Target, the bacterial redox-active disulfide protein 2: MGTGCSNCQKLEENVIAAVEEAKLDLAIKYVEDMAEIASYGVMSTPALLLDDKVLSYGKVLSKEDIIKILKENL

Starting minibinder, 83 residues: SNFGGVEVDPEIVKQAEPVVKELLEEIKKELPDVPEEELQEFYRLGIIGYNYNIKKKGLPPEKARERVRMMAKNFKAEYKARN

Predicted starting complex, target first:
Amino acid sequence: MGTGCSNCQKLEENVIAAVEEAKLDLAIKYVEDMAEIASYGVMSTPALLLDDKVLSYGKVLSKEDIIKILKENL
Amino acid sequence: SNFGGVEVDPEIVKQAEPVVKELLEEIKKELPDVPEEELQEFYRLGIIGYNYNIKKKGLPPEKARERVRMMAKNFKAEYKARN
């Protein structure tokens, strides 16, 4: 939910690693504001979104899982 | 601050309440065992998200309502997965 959420930070680390390893042309945004998070229809953090599509919530995906799910939805 | 320190526009709250309350009734009917505190959290976040989409993102009301409906869908799926 916020910057102090260790699962949220871990997911961000895995996303950065996934995008770098798979050489995806994507910009990464870390959203901490609860009002903005709610605006996407998300109640459970951490969450992974591609644009406005929620790909995962309530769990920390591995780098490998993130690569797979991003490639499937690009 | 009105919703846990998040400022919301009272007029926008009035717009959002009917759809949020309708979705809460659907959740209660489909998932009668949801604890009251989770229903209260859905209400709060549904209003906050709607307000943000109108005030900050400038979305038309129809799109903002769609996002609240998506939140309800996500809530139900998550609840079923852990129960």
């Amino acid at each position: 939910m916020g910057t102090g959420c260790s699962n949220c930070q871990k997911l961000e680390e895995n996303v950065i690693a996934a995008v770098e390893e798979a050489k995806l042309d994507l910009a990464i945004k870390y959203v901490e504001d609860m009002a903005e998070i709610a605006s996407y229809g998300v109640m459970s953090t951490p969450a992974l979104l591609l644009d406005d599509k929620v790909l995962s919530y309530g769990k920390v995906l591995s780098k490998e899982d993130i690569i797979k799910i991003l490639k499937e939805n690009l | 601050s009105n919703f846990g320190g998040v400022e919301v526009d009272p007029e926008i709250v009035k717009q959002a309440e009917p759809v949020v309350k309708e979705l809460l009734e659907e959740i209660k009917k489909e998932l009668p065992d949801v604890p009251e505190e989770e229903l209260q959290e859905f209400y709060r976040l549904g209003i906050i998200g709607y307000n943000y989409n109108i005030k900050k993102k400038g979305l038309p009301p129809e799109k903002a309502r769609e996002r609240v409906r998506m939140m309800a869908k996500n809530f139900k799926a998550e609840y079923k997965a852990r129960n």

The site comprised a target helix (M34 to Y40), the loop after it (G41 to S44), and nearby D52 and Y57. Binder helix 2 lay against the target helix, while binder helix 3 ran along the loop and reached target D52 and Y57. Side chains from both binder helices surrounded target M43. All structures and outcomes were computed predictions, and none was checked by experiment. Each candidate was built on and compared with the best design so far, called the reference.

The first candidate, N53A/K57R, ranked higher than the starting design and became the reference. Binder N53 had hydrogen-bonded to the backbone of target S39. With alanine there, R57 took over that role and also lay against target Y40, while binder R67 exchanged its bond to the S39 backbone for bonds to the backbones of target Y40 and D52. Arginine's flat, hydrogen-donating tip may suit this helix end, although neither substitution was tested alone.

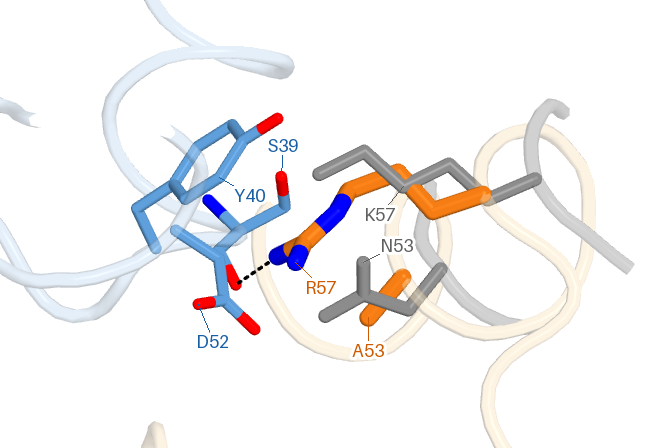
N53A/K57R beside target S39, Y40 and D52, with old side chains gray, new ones orange and target residues blue. Dashes in these pictures mark polar contacts in a single prediction; the text follows the consensus of the predictions, so the two can differ.

F3P/R57H ranked far lower. Histidine still touched target Y40 but bonded to the side chain of S39 instead of its backbone, and binder R67 lost its new backbone bonds. Binder position 3 had no stable target contact, so any harm from proline probably came through distortion of its strand.

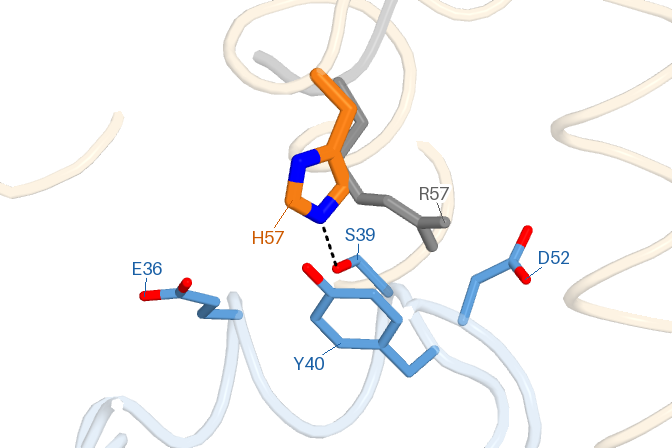
R57H near target E36, S39, Y40 and D52.

With I48V/R57F, the modelled interaction got weaker. Valine retained the contact with target A35. Phenylalanine rested against target E36 and Y40, but its ring could not hydrogen-bond to S39, and binder R67 again left the Y40 and D52 backbones. Aromatic packing appeared to be a poor replacement for these polar contacts.

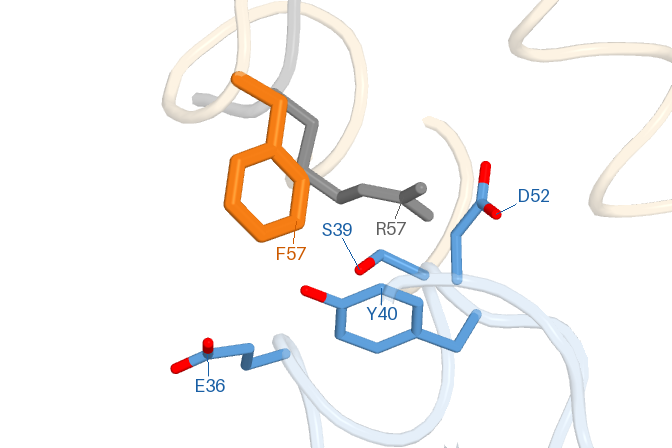
R57F with target E36, S39, Y40 and D52.

R57W/M70L was expected to reduce affinity. Tryptophan contacted target E36 and Y40 and bonded to S39, though not to its backbone, and binder R67 shifted as before. Leucine at binder position 70 only grazed target Y40, G41 and V54, as methionine had, making position 57 the likelier cause.

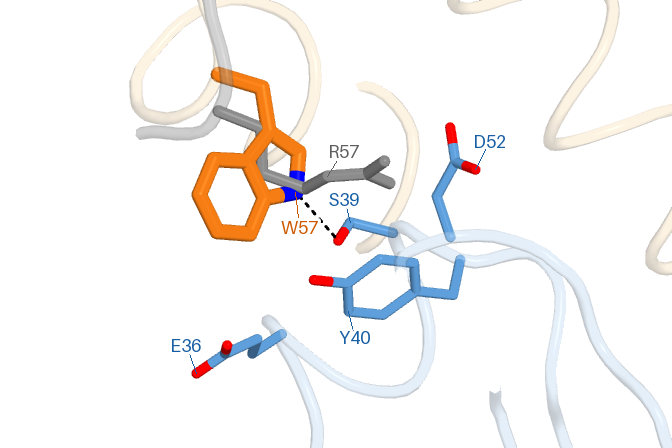
R57W alongside target E36, S39, Y40 and D52.

L45V/E78D left the ranking essentially unchanged and was not retained. The shorter valine kept target M43 but no longer reached A38, while aspartate preserved the hydrogen bond to target S44 and touched target Y57. Either both shortenings were tolerated or their effects offset each other.

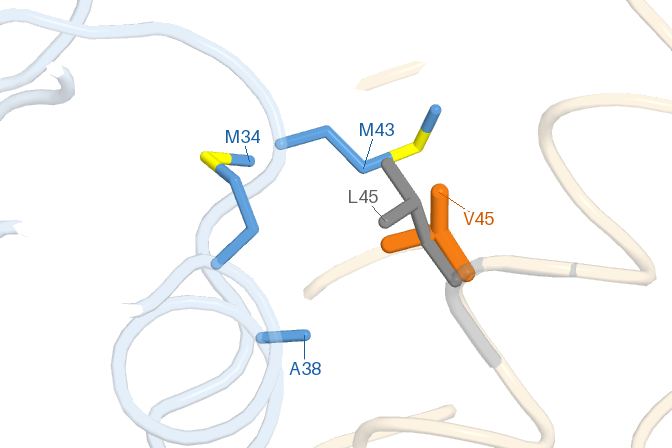
L45V near target M34, A38 and M43.

M71L/N74K ranked lower than the reference. Leucine traded target A38 for V42 while staying against G41 and M43, and binder F42 lost contact with M43. Lysine lay against target G41 and Y57 without the hydrogen bond that asparagine had made to that tyrosine. A long, charged side chain may fit here less well than a short amide, but the substitutions could not be separated.

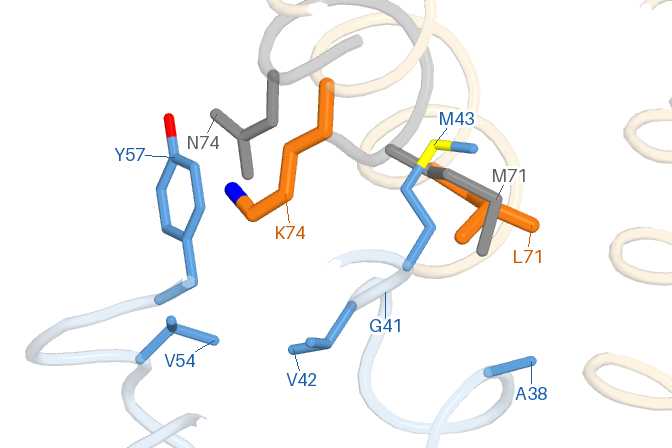
M71L/N74K among target A38, G41, V42, M43 and Y57.

For E41W/G49W/M71L, the modelled interaction got much weaker, and the binder could not be placed reliably. In the reference, binder G49 sat close to target A35, A38 and S39, and binder E41 skimmed M43. Tryptophan in place of glycine plausibly left no room for the target helix, though no contacts were available to confirm this.

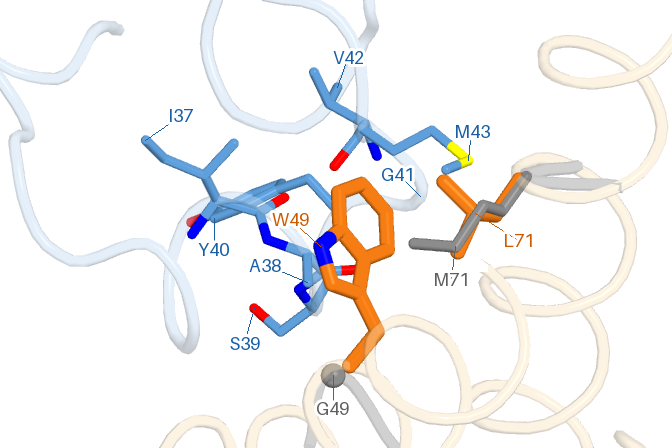
G49W/M71L overlaid on the reference pose, with target residues I37 to M43.

M71L/K73D/A77N ranked far higher and became the reference, carrying N53A/K57R with it. Leucine kept methionine's contacts with target A38, G41 and M43, added V42, and formed a main-chain hydrogen bond with G41. Binder N77 bonded to target Y57, which alanine had not engaged, whereas D73 only brushed it. Binder N74 gained a bond to the target M43 backbone, although binder F42 left M43 and E78 lost its bond to target S44. Helix 3 seemed to sit more snugly along the loop. Since M71L had also appeared in lower-ranking candidates, the gain could be assigned only to the combination.

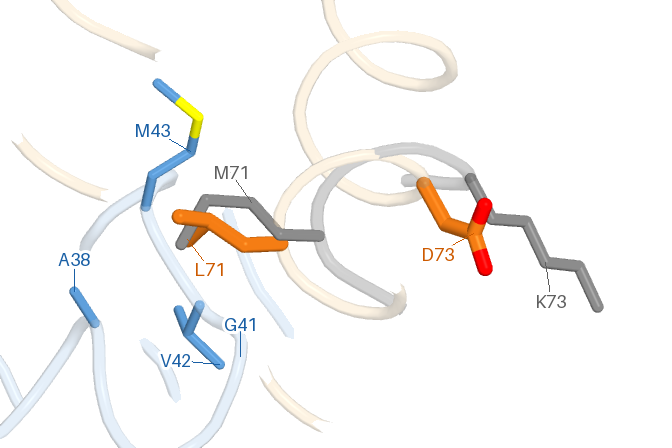
M71L/K73D with target A38, G41, V42 and M43.

A53G/L71Q was expected to reduce affinity relative to this new reference. Glutamine preserved the main-chain bond to target G41 but lost V42, and binder L45 came away from target M34 and A38. A polar amide probably suited this nonpolar patch less well. Glycine made the same marginal contact with target S39 as alanine, but may have loosened helix 2.

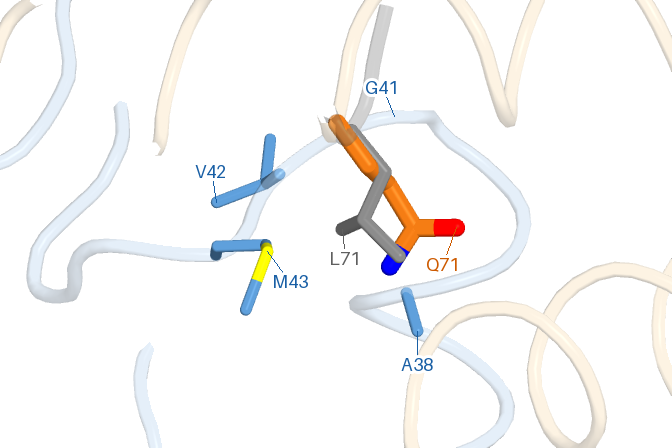
L71Q beside target A38, G41, V42 and M43.

A53N/R57K/L71M, which restored three starting residues, ranked far lower. Asparagine regained the backbone of target S39, but lysine lost target Y40, as did binder R67. Methionine gave up target V42 and the main-chain bond to G41. Binder D73 and N77 were thus insufficient to preserve the ranking on their own.

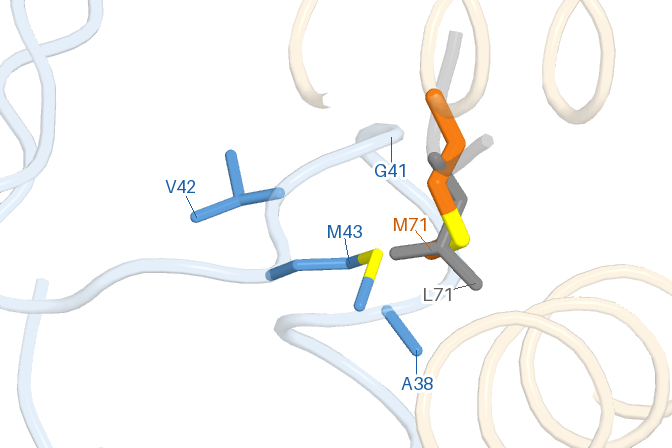
L71M near target A38, G41, V42 and M43.

G49F/L71H/N74V made the modelled interaction much weaker and gave no dependable binding geometry. Valine could not reproduce the side-chain hydrogen bonds of binder N74 to target M43 and S44, and histidine brought polarity to the leucine site. A large ring at binder position 49 again suggested crowding, but any of the three could have contributed.

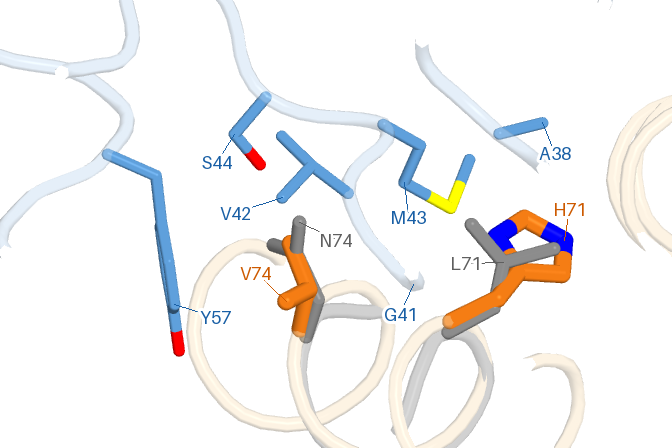
L71H/N74V overlaid on the reference pose, with target A38, G41 to S44, and Y57.

The I48V/R57W candidate ranked far lower. Valine still met target A35, and tryptophan again lay against E36 and Y40 while bonding to the S39 side chain. Binder R67 lost its bonds to the target Y40 and D52 backbones, supporting the inference that R57 helped to position it.

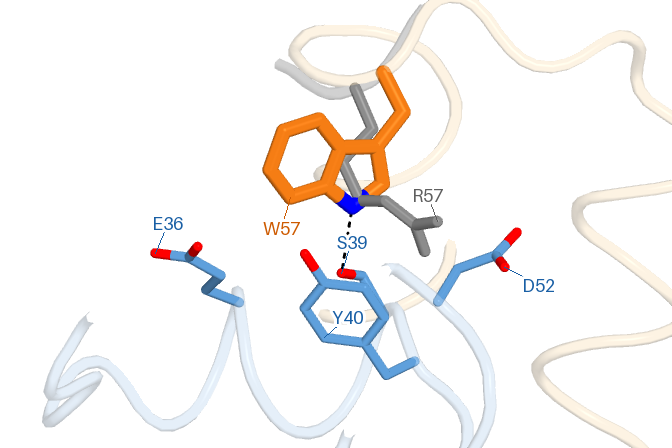
R57W near target E36, S39, Y40 and D52.

A large reduction in affinity was expected for R57K/L71M/N77A. Lysine bonded to target Y40 instead of the S39 backbone, methionine lost target V42 and the bond to G41, and alanine removed the bond to target Y57. Binder R67 also reverted to the S39 backbone, suggesting that positive charge alone at position 57 did not reproduce arginine's role.

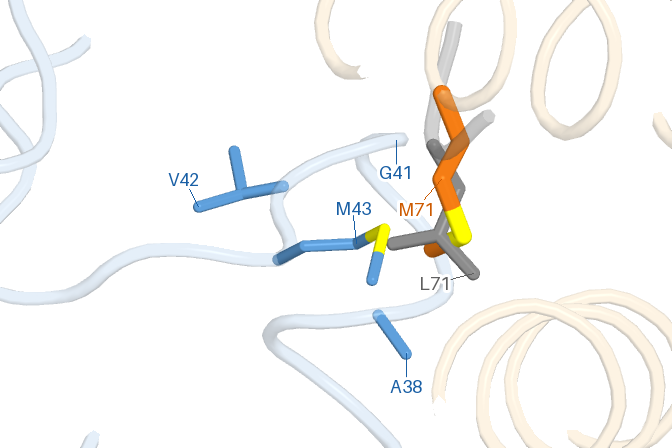
L71M with target A38, G41, V42 and M43.

R57V/F75V/E78R ranked far below the reference. Valine at binder position 57 scarcely reached target S39, binder R67 lost its bonds to the target Y40 and D52 backbones, and L71 lost its bond to target G41. Binder V75 still touched target M43, presumably covering less of it than phenylalanine. Hydrogen bonds from R78 to target S44 and the M43 backbone did not compensate.

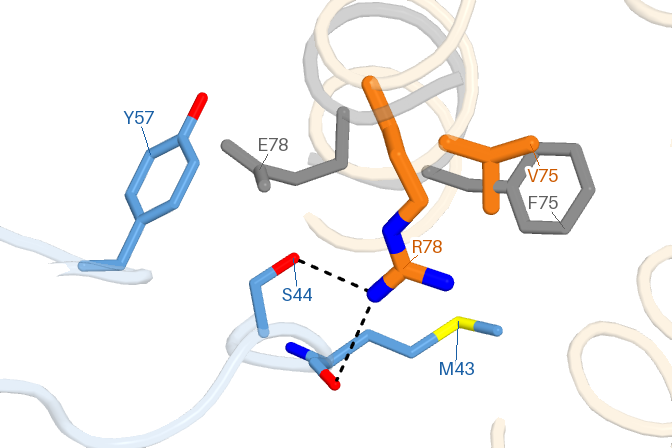
F75V/E78R beside target M43, S44 and Y57.

With R67K/L71F, the modelled interaction got much weaker. Lysine kept the salt bridge to target D52 but lacked arginine's bonds to the Y40 and D52 backbones. Phenylalanine retained all of leucine's contacts, although binder L45 lost target A38. Lysine's single amine probably could not span the same acceptors, and strain from the larger ring could not be excluded.

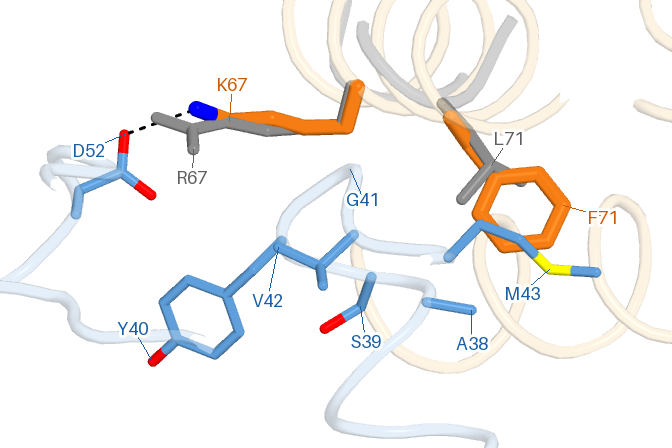
R67K/L71F among target residues A38 to M43 and D52.

Y52L/A53L/N74K ranked far lower, and the binder's position became uncertain. Binder Y52 had covered target A35, E36 and S39 and hydrogen-bonded to E36, a bond that leucine's side chain could not supply. Added bulk at position 53 and disruption of the N74 bonds to the target loop were equally plausible causes.

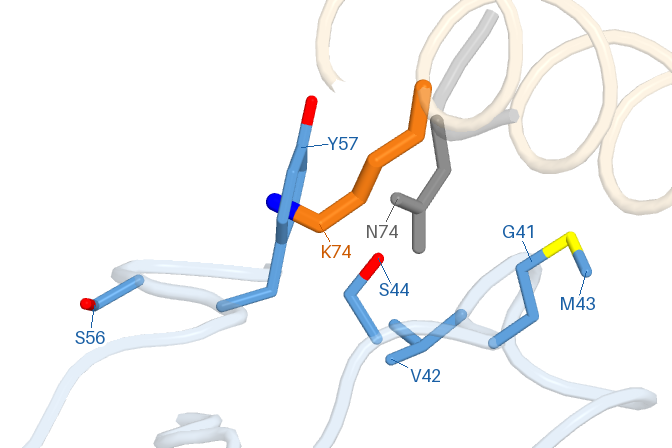
N74K overlaid on the reference pose, with target G41 to S44, S56 and Y57.

Y52E/R57H/M70I was expected to reduce affinity sharply, and no trustworthy complex emerged. Glutamate would have placed a negative charge near target E36, and histidine replaced the arginine that engaged target S39 and Y40. Binder M70 had rested on target G41, and the branched isoleucine may have suited its helix less well. These explanations remained tentative.

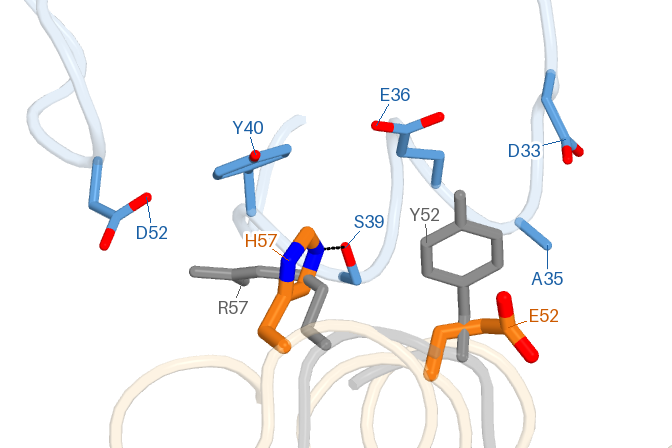
Y52E/R57H near target D33, A35, E36, S39 and Y40.

Y52E/R57H, with M70 left intact, also ranked far lower, although the binder could be placed. Glutamate kept target A35 but lost E36 and S39, consistent with charge repulsion and the missing ring. Histidine bonded to the side chain of target S39 rather than its backbone, and binder L45 lost target M34 and A38. The large drop therefore did not require M70I.

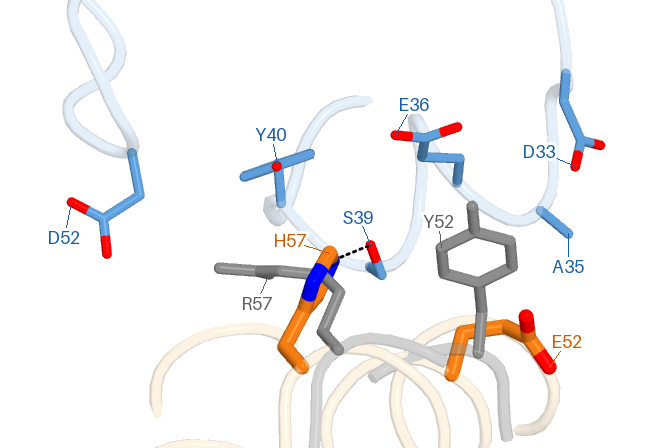
Y52E/R57H with target A35, E36, S39, Y40 and D52.

The best design overall was N53A/K57R/M71L/K73D/A77N, which ranked far higher than the start and had a confidently predicted interface.

Final sequence: SNFGGVEVDPEIVKQAEPVVKELLEEIKKELPDVPEEELQEFYRLGIIGYNYAIKKRGLPPEKARERVRMLADNFKNEYKARN

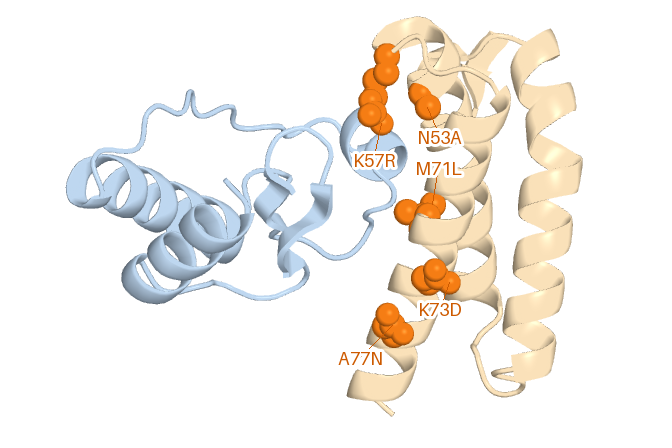
The whole final complex, with the target pale blue, the binder pale orange and side chains that differ from the start as orange spheres.

The predictions favored a binder that hydrogen-bonded to the target's exposed backbone and enclosed target M43 in nonpolar side chains, although every preference was inferred from combined substitutions. At the end of the target helix, they favored arginines at binder positions 57 and 67, engaging target S39, Y40 and D52, with a small alanine at position 53. Along the loop, they favored leucine at binder position 71 together with asparagines at 74 and 77, which bonded to target M43, S44 and Y57. Binder D73 accompanied these but made little contact. Binder L45, I48 and F75 supplied further nonpolar packing, and Y52 provided both a ring and a hydrogen bond at target E36. Shortening positions 45 and 78 together was tolerated.

The predictions argued against bulky residues at binder position 49, replacement of either arginine even by lysine, glutamate or leucine at 52, polar side chains at 71, and lysine or valine at 74.